# Reading a minibinder's interface with Imm1

The binder covers a patch of strands and loops on Imm1, an immunity protein from Actinomycetes. The target's strands present both acidic and basic side chains, while its loops supply a tyrosine, a proline–leucine pair and an acidic tail. A 70-residue minibinder meets this surface mainly through its own strands.

Target sequence: MGSLDVYYLPEHDESPVMVATEDEVDAFIDKVVAQSPMAAPILMDLHLSGDPYAQGLDVGVVAERGLIRYAGRDWPLGVVSTGEASAGGNPVPYFYMGHWREFPSNAEISLATIKAAIKEFMSTNGVRPICVQWQEVDELADQ

Starting binder: LRVIGYIRRLAKTRYEVLVRIVDDDGEVTPQRWVVELNKNDEVVDDNVTFTPEEQAAAEAKLRELLEAAR

Modelled complex:
């Protein structure tokens, strides 16, 4: 099982949070949820400690929900989680170290699925989690 | 070559650069370019091997995106 380096606060630039076990995933996500405000939900960048250039996750959490983006060689522009909400609504915002980022209106999924996805990503050394329903998002479409 | 791009900081010196490279025939090549920069904003490590023409266009776009973000 690969360890993760996690970034979501400015001090993490010098010393990221390391998460190495499934129990640590559960505890860490609960800790971030406790810190994540409804008005500006926290987004995190997660990378395998041994391969930070390959694939990565962006994980946002707030209350009992969150979202995930996966990007790597097979999906270079990335894929985002798909939940039960209708598509086409207002985008949902998450904030990475204070920087605004928008996601599809139907991107949010349960916190339990978030934890399961992170554990799957670790145990497979970075394979896209199959426990998540994914949608493509073209962040360059309006360019 | 025309390059359309989006940048975000992953860590202190590491950036994710999403690029779409459009050649003269209109062919689109999407890439997730993860770069490590030195103090002069020069690429010192990355995950994509571009052709020389692509590299020049991608680095020009990277400089543009970095200037806009700062």
């Amino acid at each position: 099982m690969g360890s993760l380096d996690v970034y979501y606060l400015p001090e993490h630039d010098e010393s990221p949070v390391m998460v190495a076990t499934e129990d640590e995933v559960d505890a860490f996500i609960d800790k971030v949820v406790a810190q994540s405000p409804m008005a500006a939900p926290i987004l995190m960048d997660l990378h395998l400690s041994g391969d930070p250039y390959a694939q990565g996750l962006d994980v946002g959490v707030v209350a009992e929900r969150g979202l995930i983006r996966y990007a790597g060689r097979d999906w270079p522009l990335g894929v985002v989680s798909t939940g039960e909400a209708s598509a086409g609504g207002n985008p949902v915002p998450y904030f990475y170290m204070g920087h605004w980022r928008e996601f599809p209106s139907n991107a949010e999924i349960s916190l339990a699925t978030i934890k399961a996805a992170i554990k799957e990503f670790m145990s497979t050394n970075g394979v896209r989690p199959i426990c998540v329903q994914w949608q493509e998002v073209d962040e360059l479409a309006d360019q | 070559l025309r390059v359309i791009g989006y940048i975000r900081r992953l860590a202190k010196t590491r950036y994710e650069v999403l690029v779409r490279i459009v050649d003269d025939d209109g062919e689109v090549t999407p890439q997730r370019w993860v770069v490590e920069l030195n103090k002069n904003d020069e690429v010192v490590d990355d995950n994509v091997t571009f052709t020389p023409e692509e590299q020049a266009a991608a680095e020009a776009k990277l400089r543009e995106l970095l200037e806009a973000a700062r």

All structures here come from a model, and the effects on binding are predicted from them, not measured. Each variant is compared with its parent, the best design so far. Target residues are marked as such, and all others belong to the binder.

## The middle strands and their flanks

What does E16N, on strand 2, do to binding?

Prediction: It is expected to impair binding greatly. E16 forms a salt bridge with target R69, despite lying near the like-charged target D58. Neutral asparagine cannot keep that bridge, a plausible cause, though the variant has no reliable pose. The parent stays.

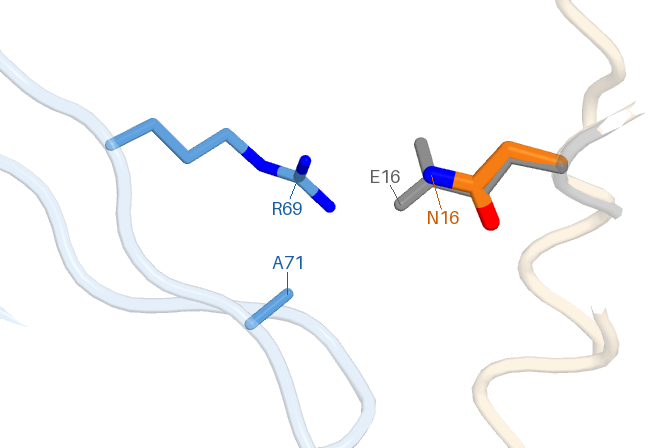
E16N laid onto the parent's pose, with the old side chain gray, the new one orange, and target R69 and A71 blue. The close-ups each come from a single predicted structure, whose polar contacts are dashed; only those that persist from model to model count as bonds in the text.

How does R14K, on the same strand, fare?

Prediction: A much weaker binder is expected. R14 rests against target P52 and Y53. Lysine keeps the charge but lacks the flat guanidinium group, so shape may matter here. Its own contacts are uncertain.

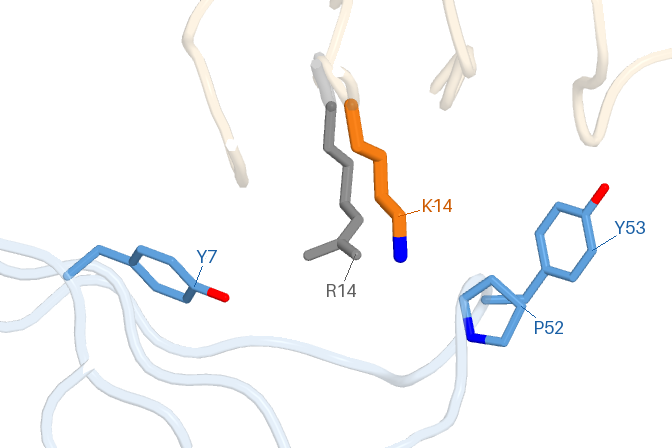
R14K beside target Y7, P52 and Y53.

What follows from Q31W, on strand 3?

Prediction: The substitution is predicted to impair binding. Q31 only grazes target P76. With no dependable placement for the bulky tryptophan variant, the contacts leave the loss unexplained.

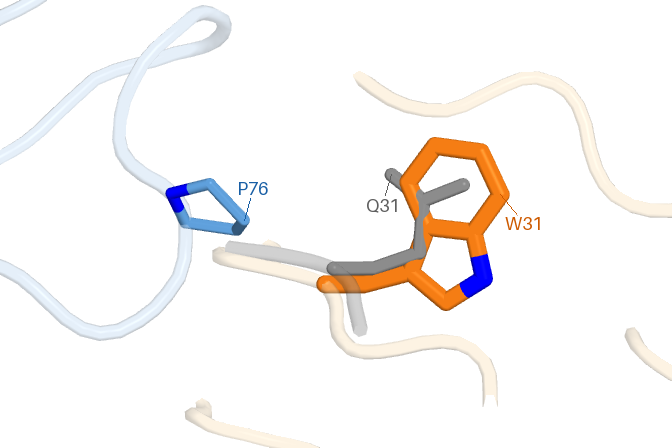
Q31W near target P76.

What about E16I?

Prediction: This variant is expected to bind far more weakly, and its pose is unresolved. Nonpolar isoleucine, like polar asparagine, removes the charge facing target R69, which supports the inference that the salt bridge matters.

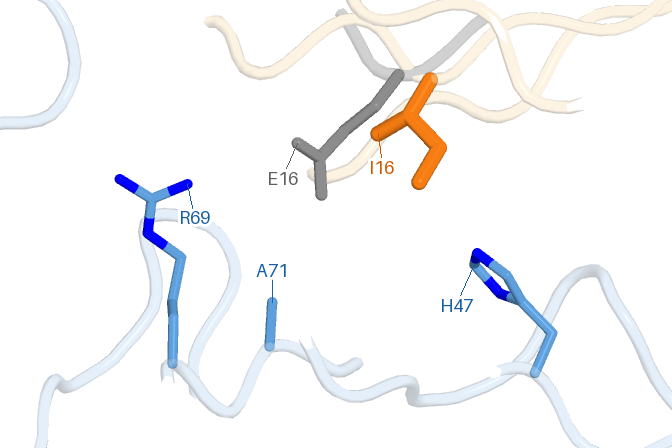
E16I with target H47, R69 and A71.

What happens when A11G on strand 1 joins D45E on strand 4?

Prediction: Together they are predicted to impair binding. In the parent, A11 touches target Y7 and D45 touches target Y53. Glycine removes a methyl group and glutamate lengthens an acid, but the complex is uncertain and this pair cannot separate their effects.

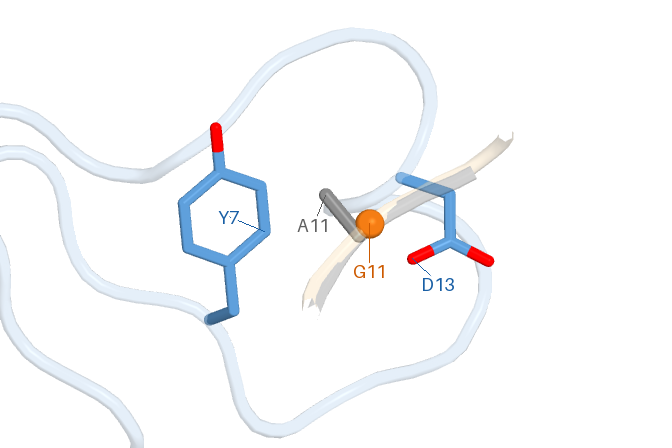
A11G beside target Y7 and D13.

Where does R14S leave the design?

Prediction: Binding is expected to be severely impaired. No trustworthy pose emerges, but serine is probably too short to cover target P52 and Y53. Like the lysine result, this suggests a need for arginine's long, flat-ended side chain.

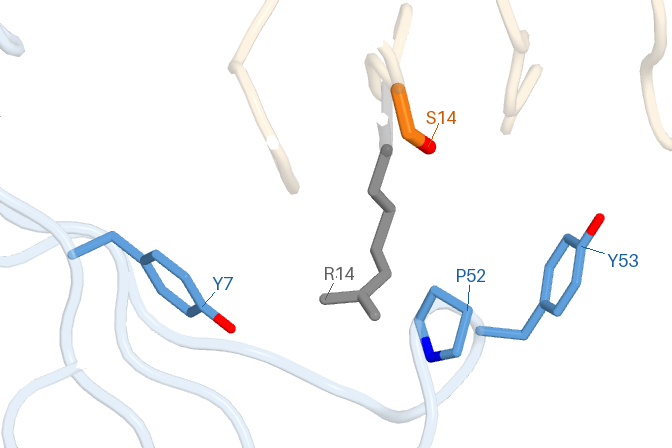
R14S with target Y7, P52 and Y53.

How does strand 2 respond to L18P?

Prediction: The variant is expected to be a weaker binder. L18 lies against target E139. Proline shortens the side chain and removes a backbone hydrogen-bond donor, which may disturb the strand, though the model cannot place this variant reliably.

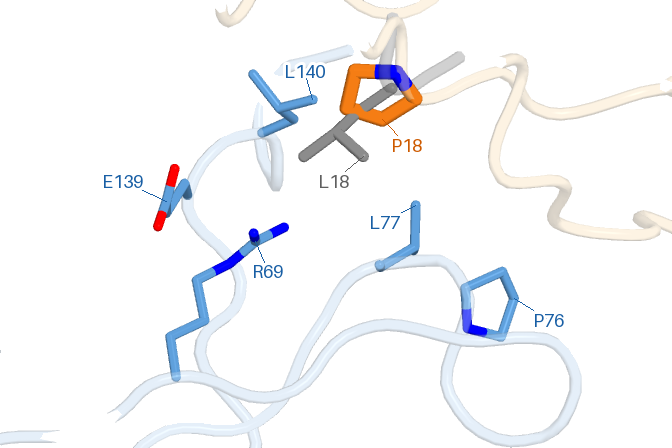
L18P among target R69, P76, L77, E139 and L140.

And R32V, on strand 3?

Prediction: It is predicted to impair binding sharply. R32 hydrogen-bonds to the backbone of target A54 and lies along target A71 and P76. The new pose is uncertain, but valine has neither that reach nor a side-chain donor, a likely reason. The starting design remains the parent.

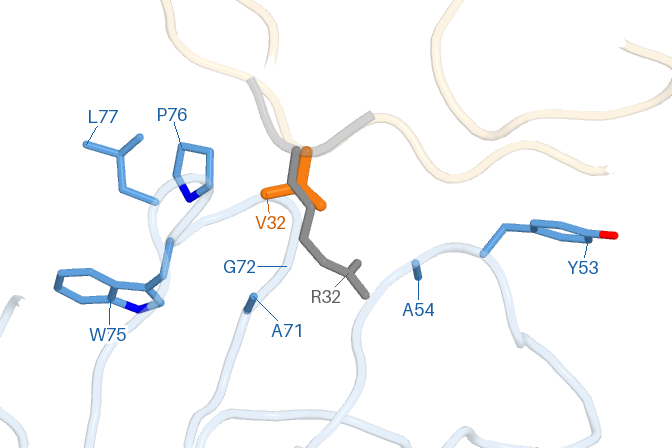
R32V amid target Y53, A54, A71 and P76.

## The edges of the sheet and the target's loops

What does D45E do alone?

Prediction: It is predicted to improve binding, and this variant becomes the parent. Both acids touch target Y53, so the contacts do not explain the gain. The result does point to A11G as the likely liability in the earlier pair.

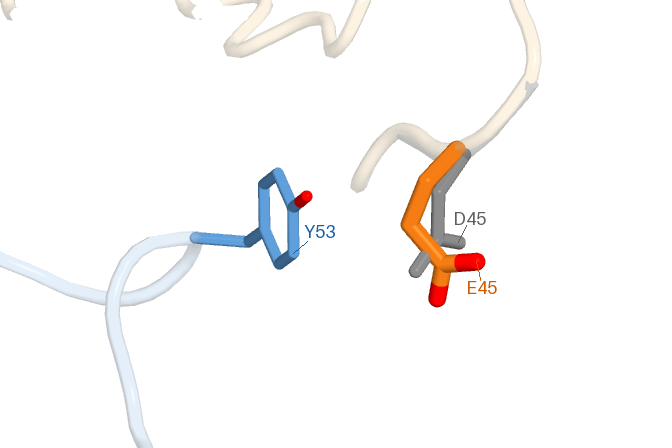
Binder substitution D45E beside target Y53.

What if that position then undergoes E45V?

Prediction: A far weaker binder is expected. Valine still meets target Y53, while elsewhere Y6 gains contact with target L140 and I4 loses target Q143. Touching the tyrosine seems insufficient, and a polar side chain may suit this site better than a branched hydrocarbon.

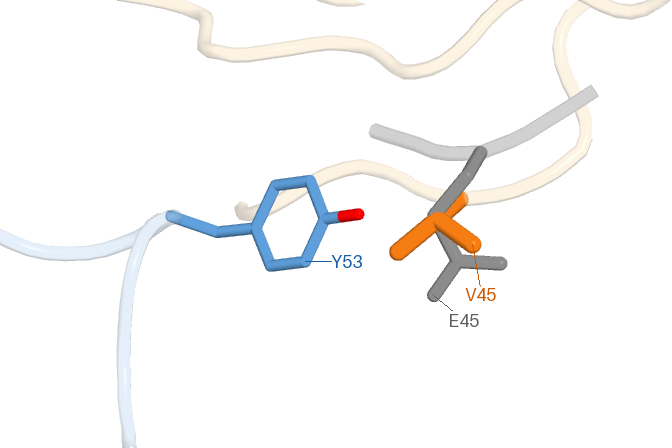
E45V beside target Y53.

How do Y6E and A11E act together on strand 1?

Prediction: They are expected to impair binding heavily. In the parent, Y6 brushes target E139 and L140, and A11 sits against target Y7. The added acids might be repelled by the target's nearby acids, but the pose is unreliable and neither substitution can be singled out.

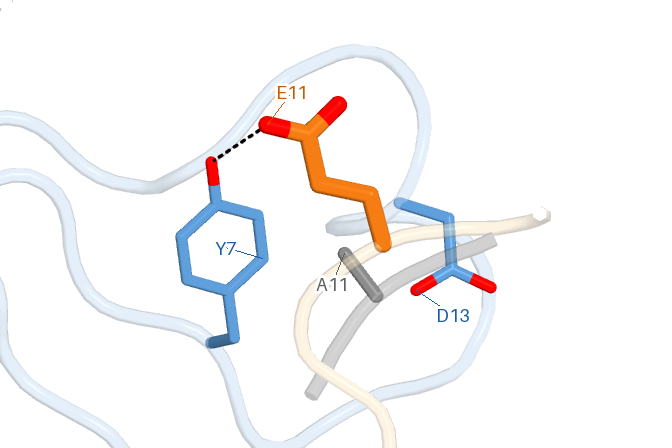
A11E near target Y7 and D13.

What comes of P30D, on strand 3?

Prediction: This variant is expected to be a much stronger binder, so D30 joins E45 in the parent. Aspartate contacts target P76 and L77 just as proline does, and R32 now lies near the like-charged target R69. Those contacts do not account for the gain. One possibility is that removing proline lets the strand adopt a better geometry.

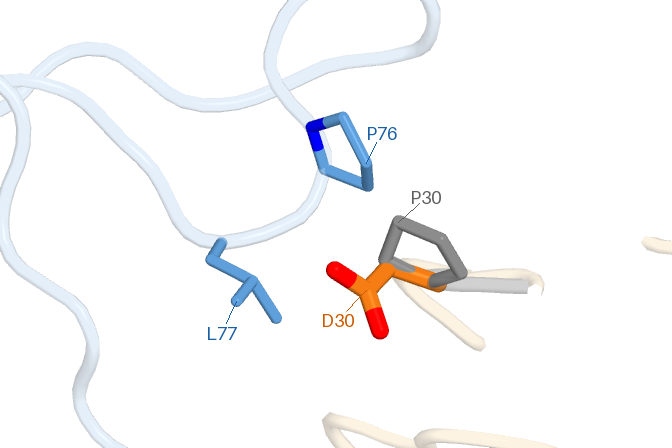
P30D against target P76 and L77.

With D30 in place, what does the reversal E45D do?

Prediction: It is predicted to impair binding, so E45 stays. Contact with target Y53 persists, yet glutamate is now favored over the shorter aspartate in two backgrounds.

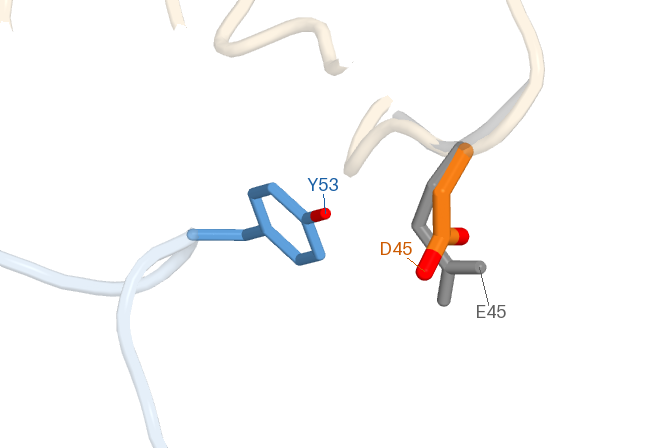
E45D next to target Y53.

## The target's acidic tail

What is the effect of Y6F with E45N?

Prediction: Binding is expected to be about unchanged, and the parent is kept. With or without its hydroxyl, the ring at position 6 only skims target E139, L140 and Q143. Asparagine maintains contact with target Y53. Position 45 may therefore not require a charge, although the two substitutions could offset each other.

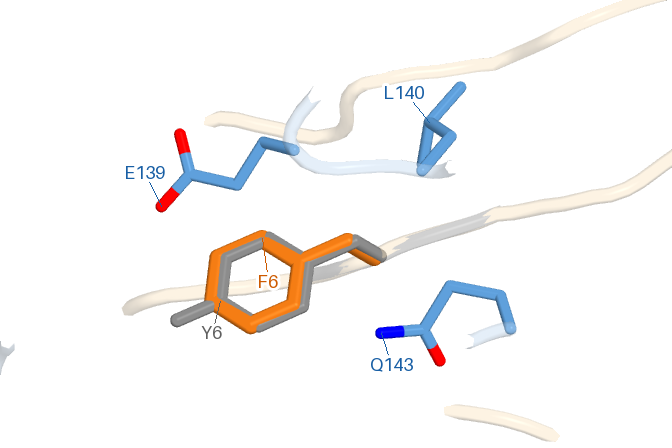
Y6F near target E139, L140 and Q143.

What about Y6K with R8H, both on strand 1?

Prediction: The pair is predicted to improve binding, and both are carried forward. K6 replaces a glancing contact with a salt bridge to target E139. H8 gives up arginine's salt bridges to target D45 and D58, but stays against target R101 and hydrogen-bonds to target E139.

The close approach of R8's positive charge to target R69 and R101 disappears, as does that of R32 to target R69. Better charge matching may explain the gain, though neither substitution earns the credit alone.

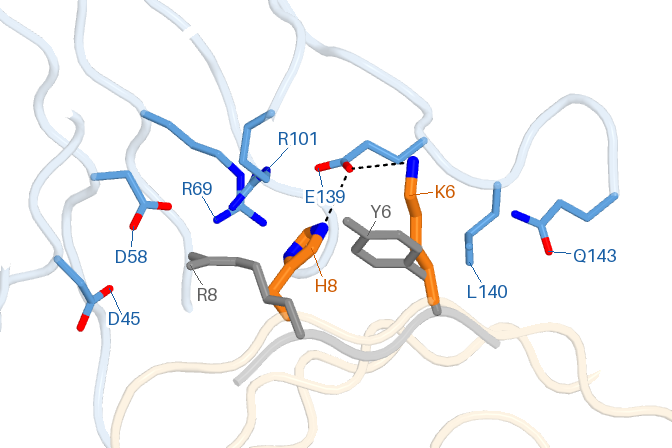
Y6K and R8H with target D45, D58, R69, R101 and E139.

How does L18P fare in this parent?

Prediction: A much weaker binder is expected. L18 now touches target L77, E139 and L140, and proline keeps only the first. I4 also loses target L140 and Q143, and K6 loses its salt bridge. New contacts form (H8 hydrogen-bonds to target R101, L10 meets target D45, and R32 meets target G72), but apparently cannot make up for releasing the tail. L18 stays.

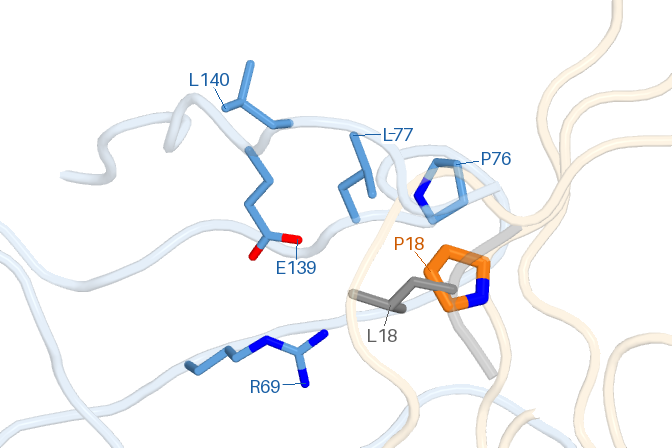
L18P with target R69, P76, L77, E139 and L140.

## The target's tyrosine loop and acidic helix

What do Q31Y and E36K do on strand 3?

Prediction: They are expected to leave binding much the same, and neither is adopted. Y31, like glutamine, hardly reaches target P76. K36 still lies against target Y53 but loses glutamate's hydrogen bond to it, while R14 gains one to target Y7. The lost bond may be dispensable or compensated.

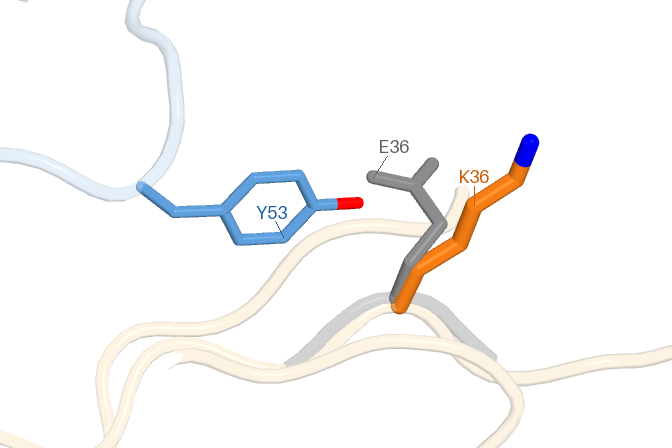
E36K beside target Y53.

How does K12Q, in the loop after strand 1, compare?

Prediction: Little change in binding is expected, so the parent stands. Glutamine preserves the packing and backbone hydrogen bond with target D13 but drops the salt bridge to target E14, suggesting that this bridge contributes little.

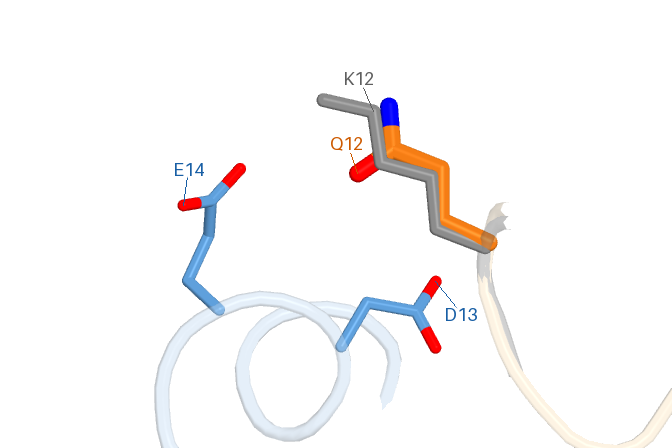
K12Q with target D13 and E14.

## The whole interface

The best design carries Y6K, R8H, P30D and D45E. Its interface is modelled with confidence, and it is predicted to bind far more strongly than the starting design.

Final binder: LRVIGKIHRLAKTRYEVLVRIVDDDGEVTDQRWVVELNKNDEVVEDNVTFTPEEQAAAEAKLRELLEAAR

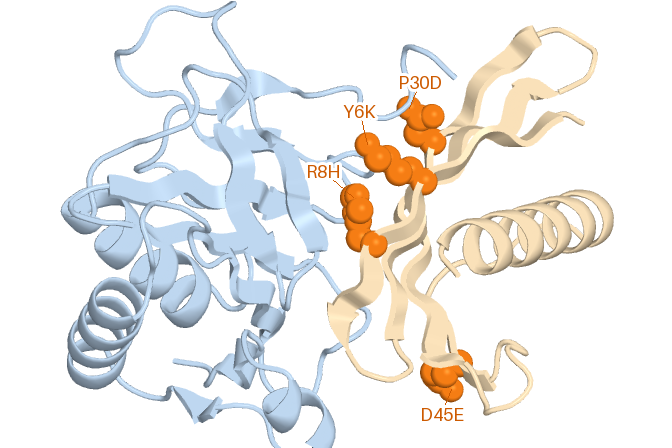
The final complex, with the target pale blue, the binder pale orange, and the side chains changed by Y6K, R8H, P30D and D45E as orange spheres.

So what does Imm1 want from a binder? The predictions favor keeping four anchors on the middle strands: arginine at 14 against target P52 and Y53, glutamate at 16 paired with target R69, leucine at 18 against target L77 and the tail, and arginine at 32 reaching the backbone of target A54.

Around those anchors, they favor aspartate over proline at 30, and glutamate over aspartate or valine at 45. They also favor lysine at 6 together with histidine at 8, both engaging target E139. Alanine appears worth keeping at 11, though it is only ever changed alongside another position. Positions 12 and 36 seem more tolerant.

The predictions argue against neutralizing position 16, shortening the arginines at 14 and 32, placing proline at 18 or tryptophan at 31, and making both 6 and 11 acidic. They also show that matching charge is not enough, since lysine for arginine at 14 and aspartate for glutamate at 45 each weaken predicted binding.